# Shaping a minibinder against a tRNA methyltransferase

The starting design is a helical minibinder of 87 residues that cannot be placed on its target with any confidence. That target is a putative tRNA (cytidine(34)-2'-O)-methyltransferase from Actinomycetota.

Target sequence: MLSAEKAATTETVTPHLCYYSPRIPGNTGSAIRLCAVTGTILHLVEPLGFNLRDTKLRRAGLDYHDMAHVVLHPNFDNLVESMPNSRIIAFTAHATKLYTEVEYKPTDILLFGPEPGDIPDPMDIMEGPHVAEQVRLPMRPSLRSLNLTNCASIAIYEAWRQLNFAGGR

Starting binder: MKKKKSKNKKEFMKRILENFVKFFEMIFDDDPDKKIKEEDIKEFVRVVRNALKNNEVYRRFFSDENIEEILKILKKILEKLVEKQKN

All structures and effects on binding described here are computed, not measured. Each candidate is built from the best design so far, called the template, and compared with it. Substitutions are always in the binder.

## The third helix

The first candidate has methionine in place of Tyr58 and phenylalanine in place of Arg60, neither of which has reliable contacts yet. Incorporating the pair is predicted to reduce affinity. The binder's placement stays uncertain, so contacts cannot explain why.

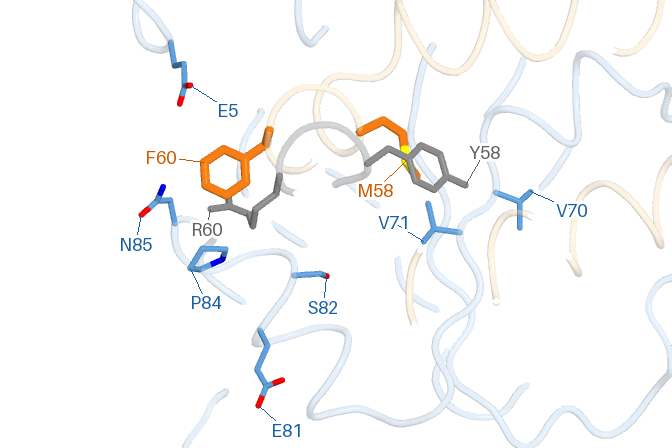
Methionine 58 and phenylalanine 60 near target Val70, Val71, Glu81 and Pro84, with old side chains gray, new ones orange and target residues blue. Each close-up shows one of several predicted models, with close polar atoms joined by dashes; the text follows the consensus of the predictions, so the two can differ.

## Along the first helix

Next comes arginine in place of Glu25, whose partners are likewise undefined. This variant's predicted binding outperforms the starting design's, and it becomes the template. Arg25 lies near target Arg53, where like charges should repel, so this contact does not account for the gain.

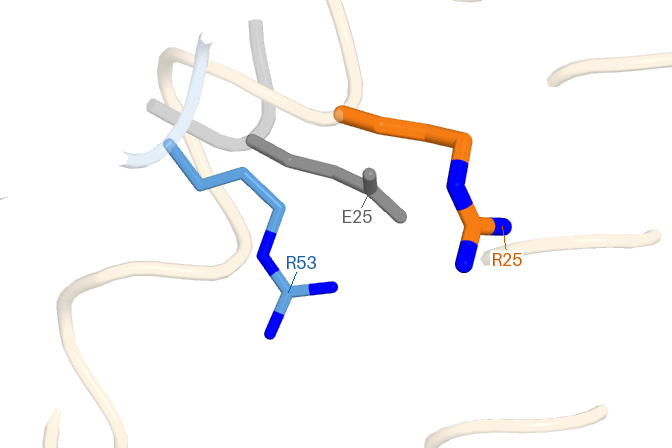
Arginine in place of Glu25, with target Arg53.

Another candidate puts tyrosine in place of Arg15, which rests against target Pro74. The substitution is computed to be roughly neutral for binding and is not kept. The tyrosine hydrogen-bonds to target Glu46 and the His73 backbone, and touches Leu72 and Pro74. Binder Lys22 loses its salt bridge to that same glutamate, which may offset the new contacts.

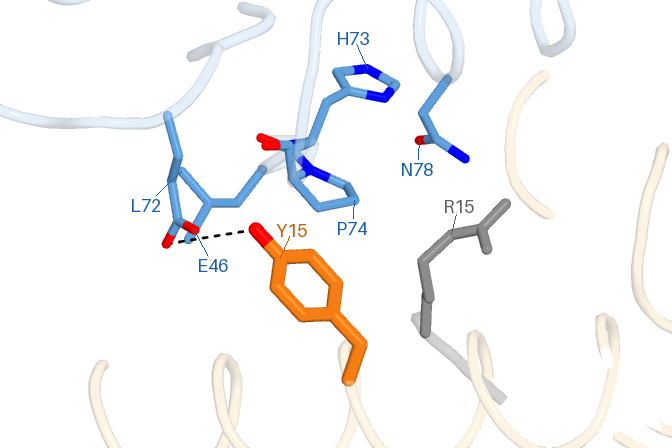
Tyrosine in place of Arg15, with target Glu46, Leu72, His73 and Pro74.

Farther along, phenylalanine goes in place of Ile27, which touches only target Tyr64. Predicted affinity rises sharply, and Phe27 is carried forward. Its ring reaches target Leu62, Asp63, Tyr64 and Met67, probably filling a largely hydrophobic patch that isoleucine cannot span. Binder Phe12 also gains contact with target Glu81.

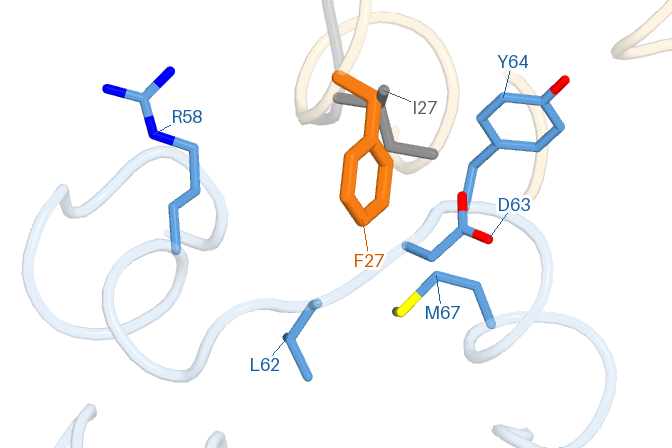
Phenylalanine in place of Ile27, with target Leu62, Asp63, Tyr64 and Met67.

Tyrosines now go in place of Phe12, which lies against target Asn78 and Glu81, and Phe28, which meets target Tyr64. Together they leave the modelled hold looser than the template's. Tyr12 has no lasting contact, and Tyr28 only grazes target Tyr64. The added hydroxyls may disturb packing, though neither can be blamed alone.

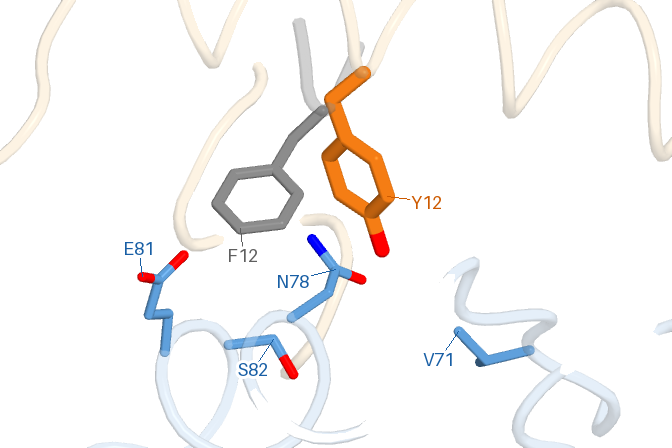
Tyrosine in place of Phe12, with target Asn78 and Glu81.

The next candidate has glycine in place of Lys5, which has no steady partner, and histidine in place of Phe28, against target Tyr64. Predicted affinity increases relative to the template, and both substitutions stay. His28 keeps the ring contact and adds a hydrogen bond to target Tyr64, which binder Phe24 now touches too. That bond is a plausible contributor, but Gly5, despite making no lasting contact, may act indirectly.

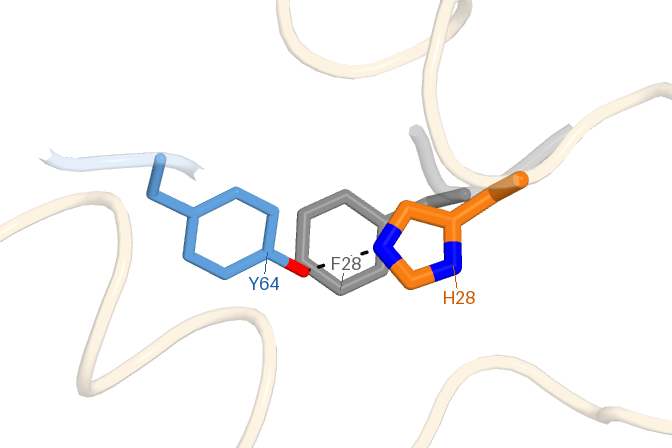
Histidine in place of Phe28, with target Tyr64.

On this template, tyrosine again goes in place of Arg15, still resting on target Pro74. Incorporating it is expected to reduce affinity greatly. The tyrosine makes the same contacts as before, but binder Phe23, Phe24 and Met26 let go of target Val70, Tyr64 and Met67, respectively. Although other contacts form, seating the ring seems to disturb packing farther along the helix.

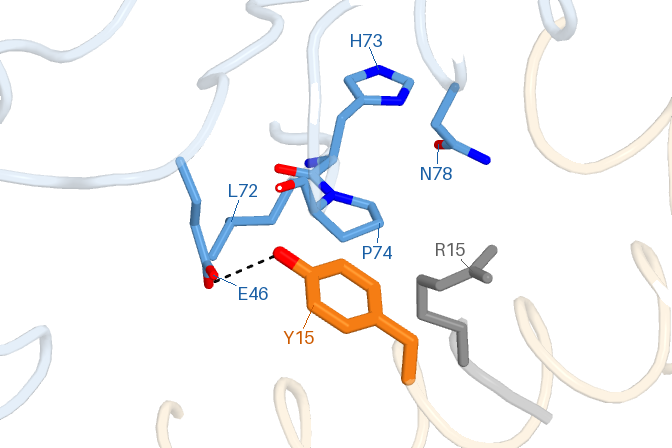
Tyrosine in place of Arg15, with target Glu46, Leu72, His73 and Pro74.

## The first helix and the neighbouring second helix

Tyrosine in place of Arg15, beside target Pro74, is now paired with leucine in place of Met26, which touches target Leu57 and Met67. This variant's predicted binding falls far below the template's. Tyr15 again bonds to target Glu46, while Leu26 turns to target Arg53 and Arg58. Target Tyr64 loses its contact with binder Phe24 and its hydrogen bond to binder His28, which may contribute.

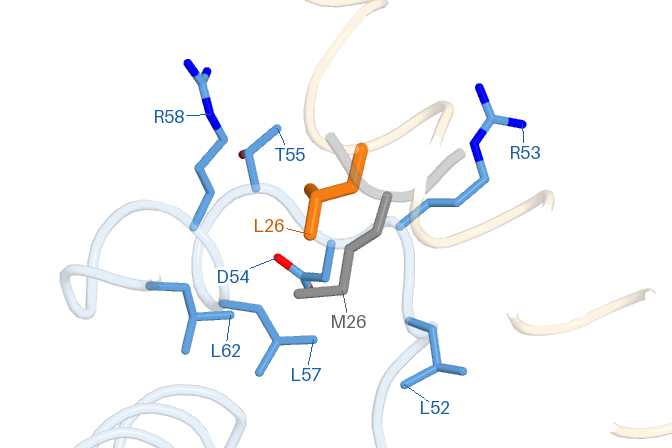
Leucine in place of Met26, with target Arg53, Leu57 and Arg58.

Leucine in place of Met26 is then tried alone, changing the side chain that meets target Leu57 and Met67. It is a predicted loss for binding. Leu26 lies against target Leu52 and Arg53 instead, suggesting that a branched side chain cannot follow the path of the longer, flexible methionine.

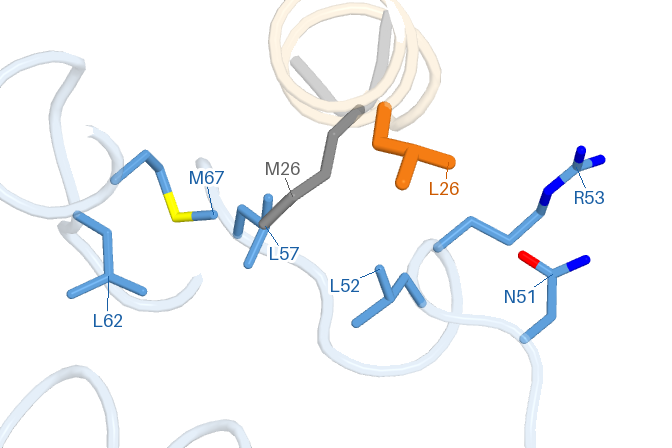
Leucine in place of Met26, with target Leu52, Arg53, Leu57 and Met67.

The following candidate puts methionine in place of Phe27, which spans target Leu62, Asp63, Tyr64 and Met67, and threonine in place of Arg46, a second-helix residue that brushes target His65. Predicted affinity drops steeply. Met27 retains only target Asp63 and Tyr64, Thr46 has no steady contact, and the binder shifts position. Losing the ring is a likely cause, though the two effects are not separated.

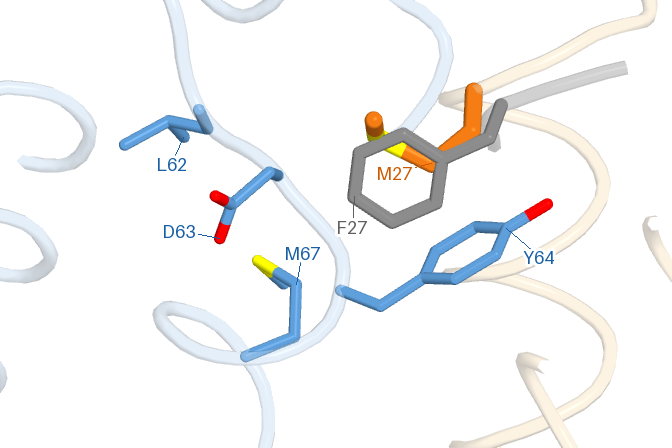
Methionine in place of Phe27, with target Leu62, Asp63, Tyr64 and Met67.

Glycine in place of Met1, at the binder's unengaged tip, accompanies leucine in place of Met26, the partner of target Leu57 and Met67. The pair leaves the modelled hold much looser than the template's. Gly1 finds no partner, Leu26 moves to target Arg53 and Arg58, and binder Phe24 loses target Tyr64. This fits a preference for methionine at 26, while the glycine's share is unclear.

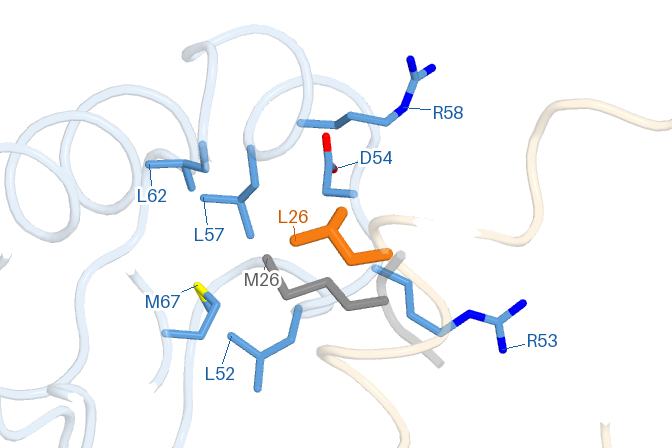
Leucine in place of Met26, with target Arg53, Leu57, Arg58 and Met67.

Next, leucine goes in place of Phe27, on the target patch from Leu62 to Met67, and alanine in place of Val47, which touches target Tyr64 and His65 from the second helix. Against the template, predicted affinity decreases greatly. Each smaller side chain keeps only target Tyr64, and binder Asn55 loses its hydrogen bond to the backbone of target Ala68. This patch seems to need more bulk than the pair supplies.

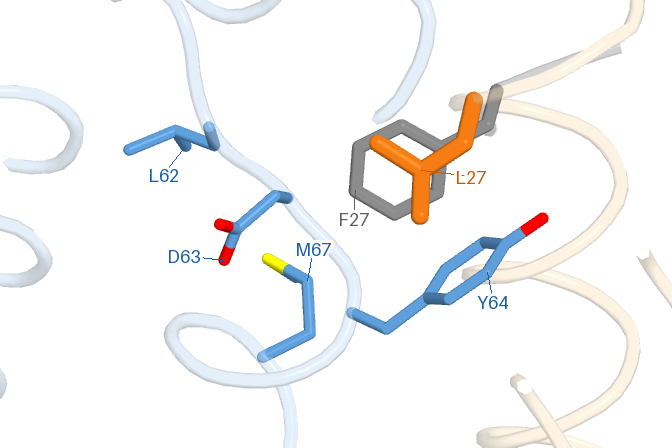
Leucine in place of Phe27, with target Leu62, Asp63, Tyr64 and Met67.

## Where the first and third helices meet the target's strands

Tyrosine in place of Arg15, on target Pro74, now comes with alanine in place of Val57, a third-helix residue touching target Ile41 and Val71. Incorporating both is predicted to boost affinity, and this candidate becomes the template. Tyr15 hydrogen-bonds to target Glu46 and covers Leu72, His73 and Pro74, while Ala57 meets target Val71 and Met83. Since the tyrosine alone fares badly on the same template, the smaller alanine may let the binder settle in a way that suits the ring.

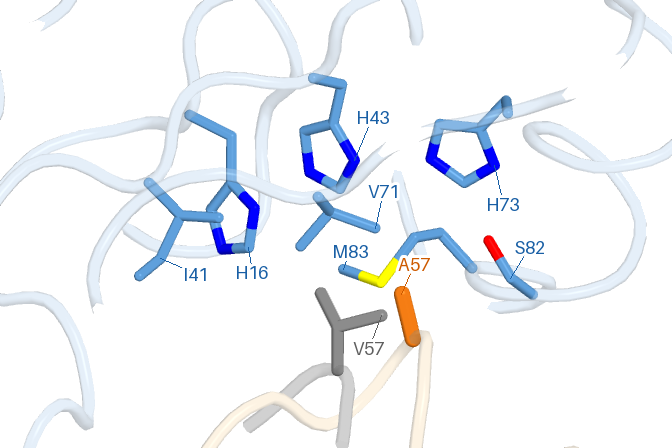
Alanine in place of Val57, with target Ile41, Val71 and Met83.

Arginine then goes in place of Tyr15, the partner of target Glu46 and Leu72 through Pro74, while Ala57 stays. In predicted binding, this variant underperforms the template by a wide margin. The binder shifts, Arg15 touches only target Val71, and binder Phe12 leaves target Pro74 and Asn78. Ala57 alone therefore seems insufficient, and the two positions appear to depend on each other.

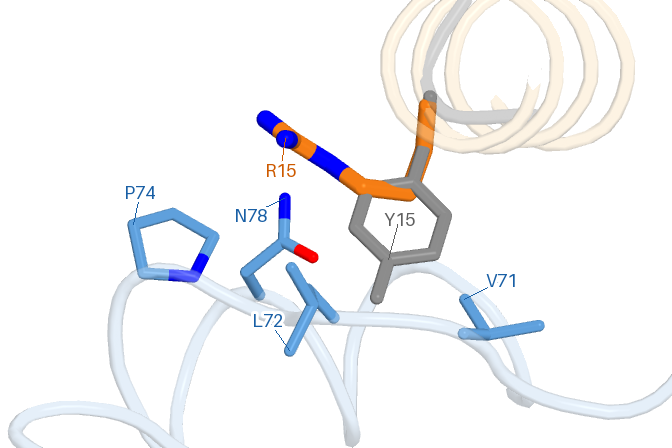
Arginine in place of Tyr15, with the old binder laid onto the new pose beside target Val71, Leu72 and Pro74.

Another candidate has methionine in place of Phe23 and aspartate in place of Arg60. Phe23 nestles among target Leu52, Met67, Val70 and Leu72, while Arg60 hydrogen-bonds to the backbone of target Glu81 and touches Ser82 and Pro84. The pair is a large predicted loss for binding. Met23 keeps only target Met67, and Asp60 has no lasting contact. Thinner hydrophobic packing and a short, acidic side chain near target Glu81 could both be responsible.

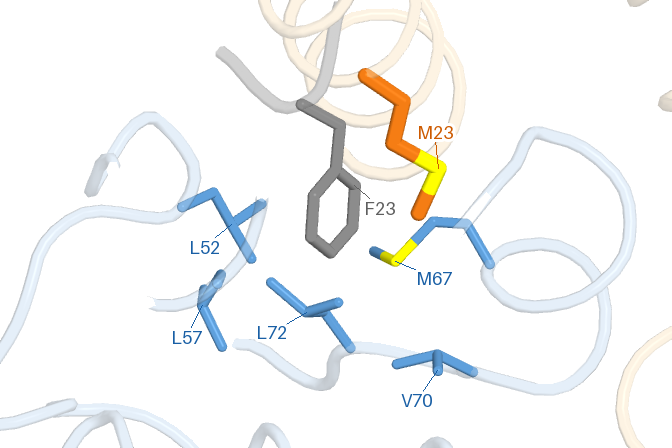
Methionine in place of Phe23, with target Leu52, Met67, Val70 and Leu72.

Lysine is also tried in place of Tyr15, which bonds to target Glu46 and lies over Leu72 through Pro74. It leaves the modelled hold far looser than the template's. The binder moves, and Lys15 makes only a hydrogen bond to the backbone of target Leu72. Alongside Ala57, a flexible positive side chain apparently cannot replace the ring and its hydroxyl.

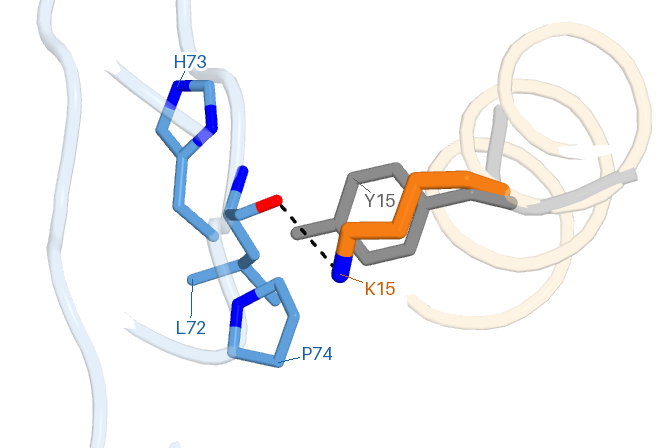
Lysine in place of Tyr15, with the old binder laid onto the new pose beside target Leu72, His73 and Pro74.

## The interface as a whole

The best design carries Gly5, Tyr15, Arg25, Phe27, His28 and Ala57. Its predicted binding is far better than the starting design's, and its interface is modelled with confidence.

Final binder: MKKKGSKNKKEFMKYILENFVKFFRMFHDDDPDKKIKEEDIKEFVRVVRNALKNNEAYRRFFSDENIEEILKILKKILEKLVEKQKN

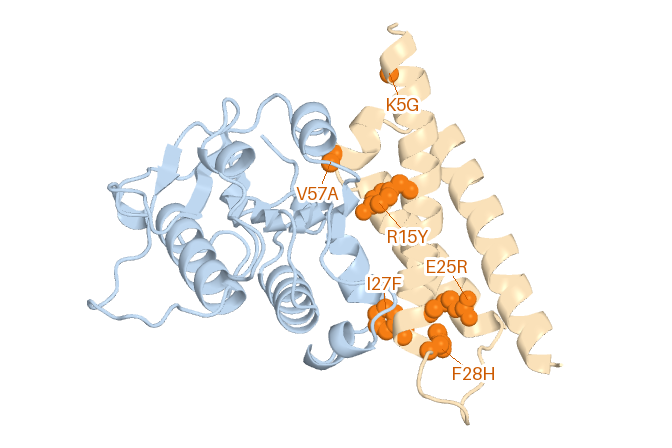
The final complex, with the target pale blue, the binder pale orange and the substituted side chains as orange spheres.

The predictions favor a first helix that presents aromatic rings: Phe27 on the patch around target Tyr64, and probably Phe23 among target Leu52, Met67, Val70 and Leu72. They prefer flexible methionine at 26, and tyrosine at 15 when small Ala57 accompanies it. His28 offers a hydrogen bond to target Tyr64, and Arg25 is preferred to glutamate for unclear reasons.

Beyond that helix, binder Asp29 forms a salt bridge with target Arg53, binder Val47 adds hydrophobic packing, and binder Asn55, Tyr58 and Arg60 hydrogen-bond to the target's backbone.

The predictions disfavor leucine at 26 and, with Ala57 present, arginine or lysine at 15. On the weaker evidence of paired substitutions, they also argue against removing the rings at 23 and 27, shrinking Val47, putting tyrosines at 12 and 28, or replacing Tyr58 and Arg60.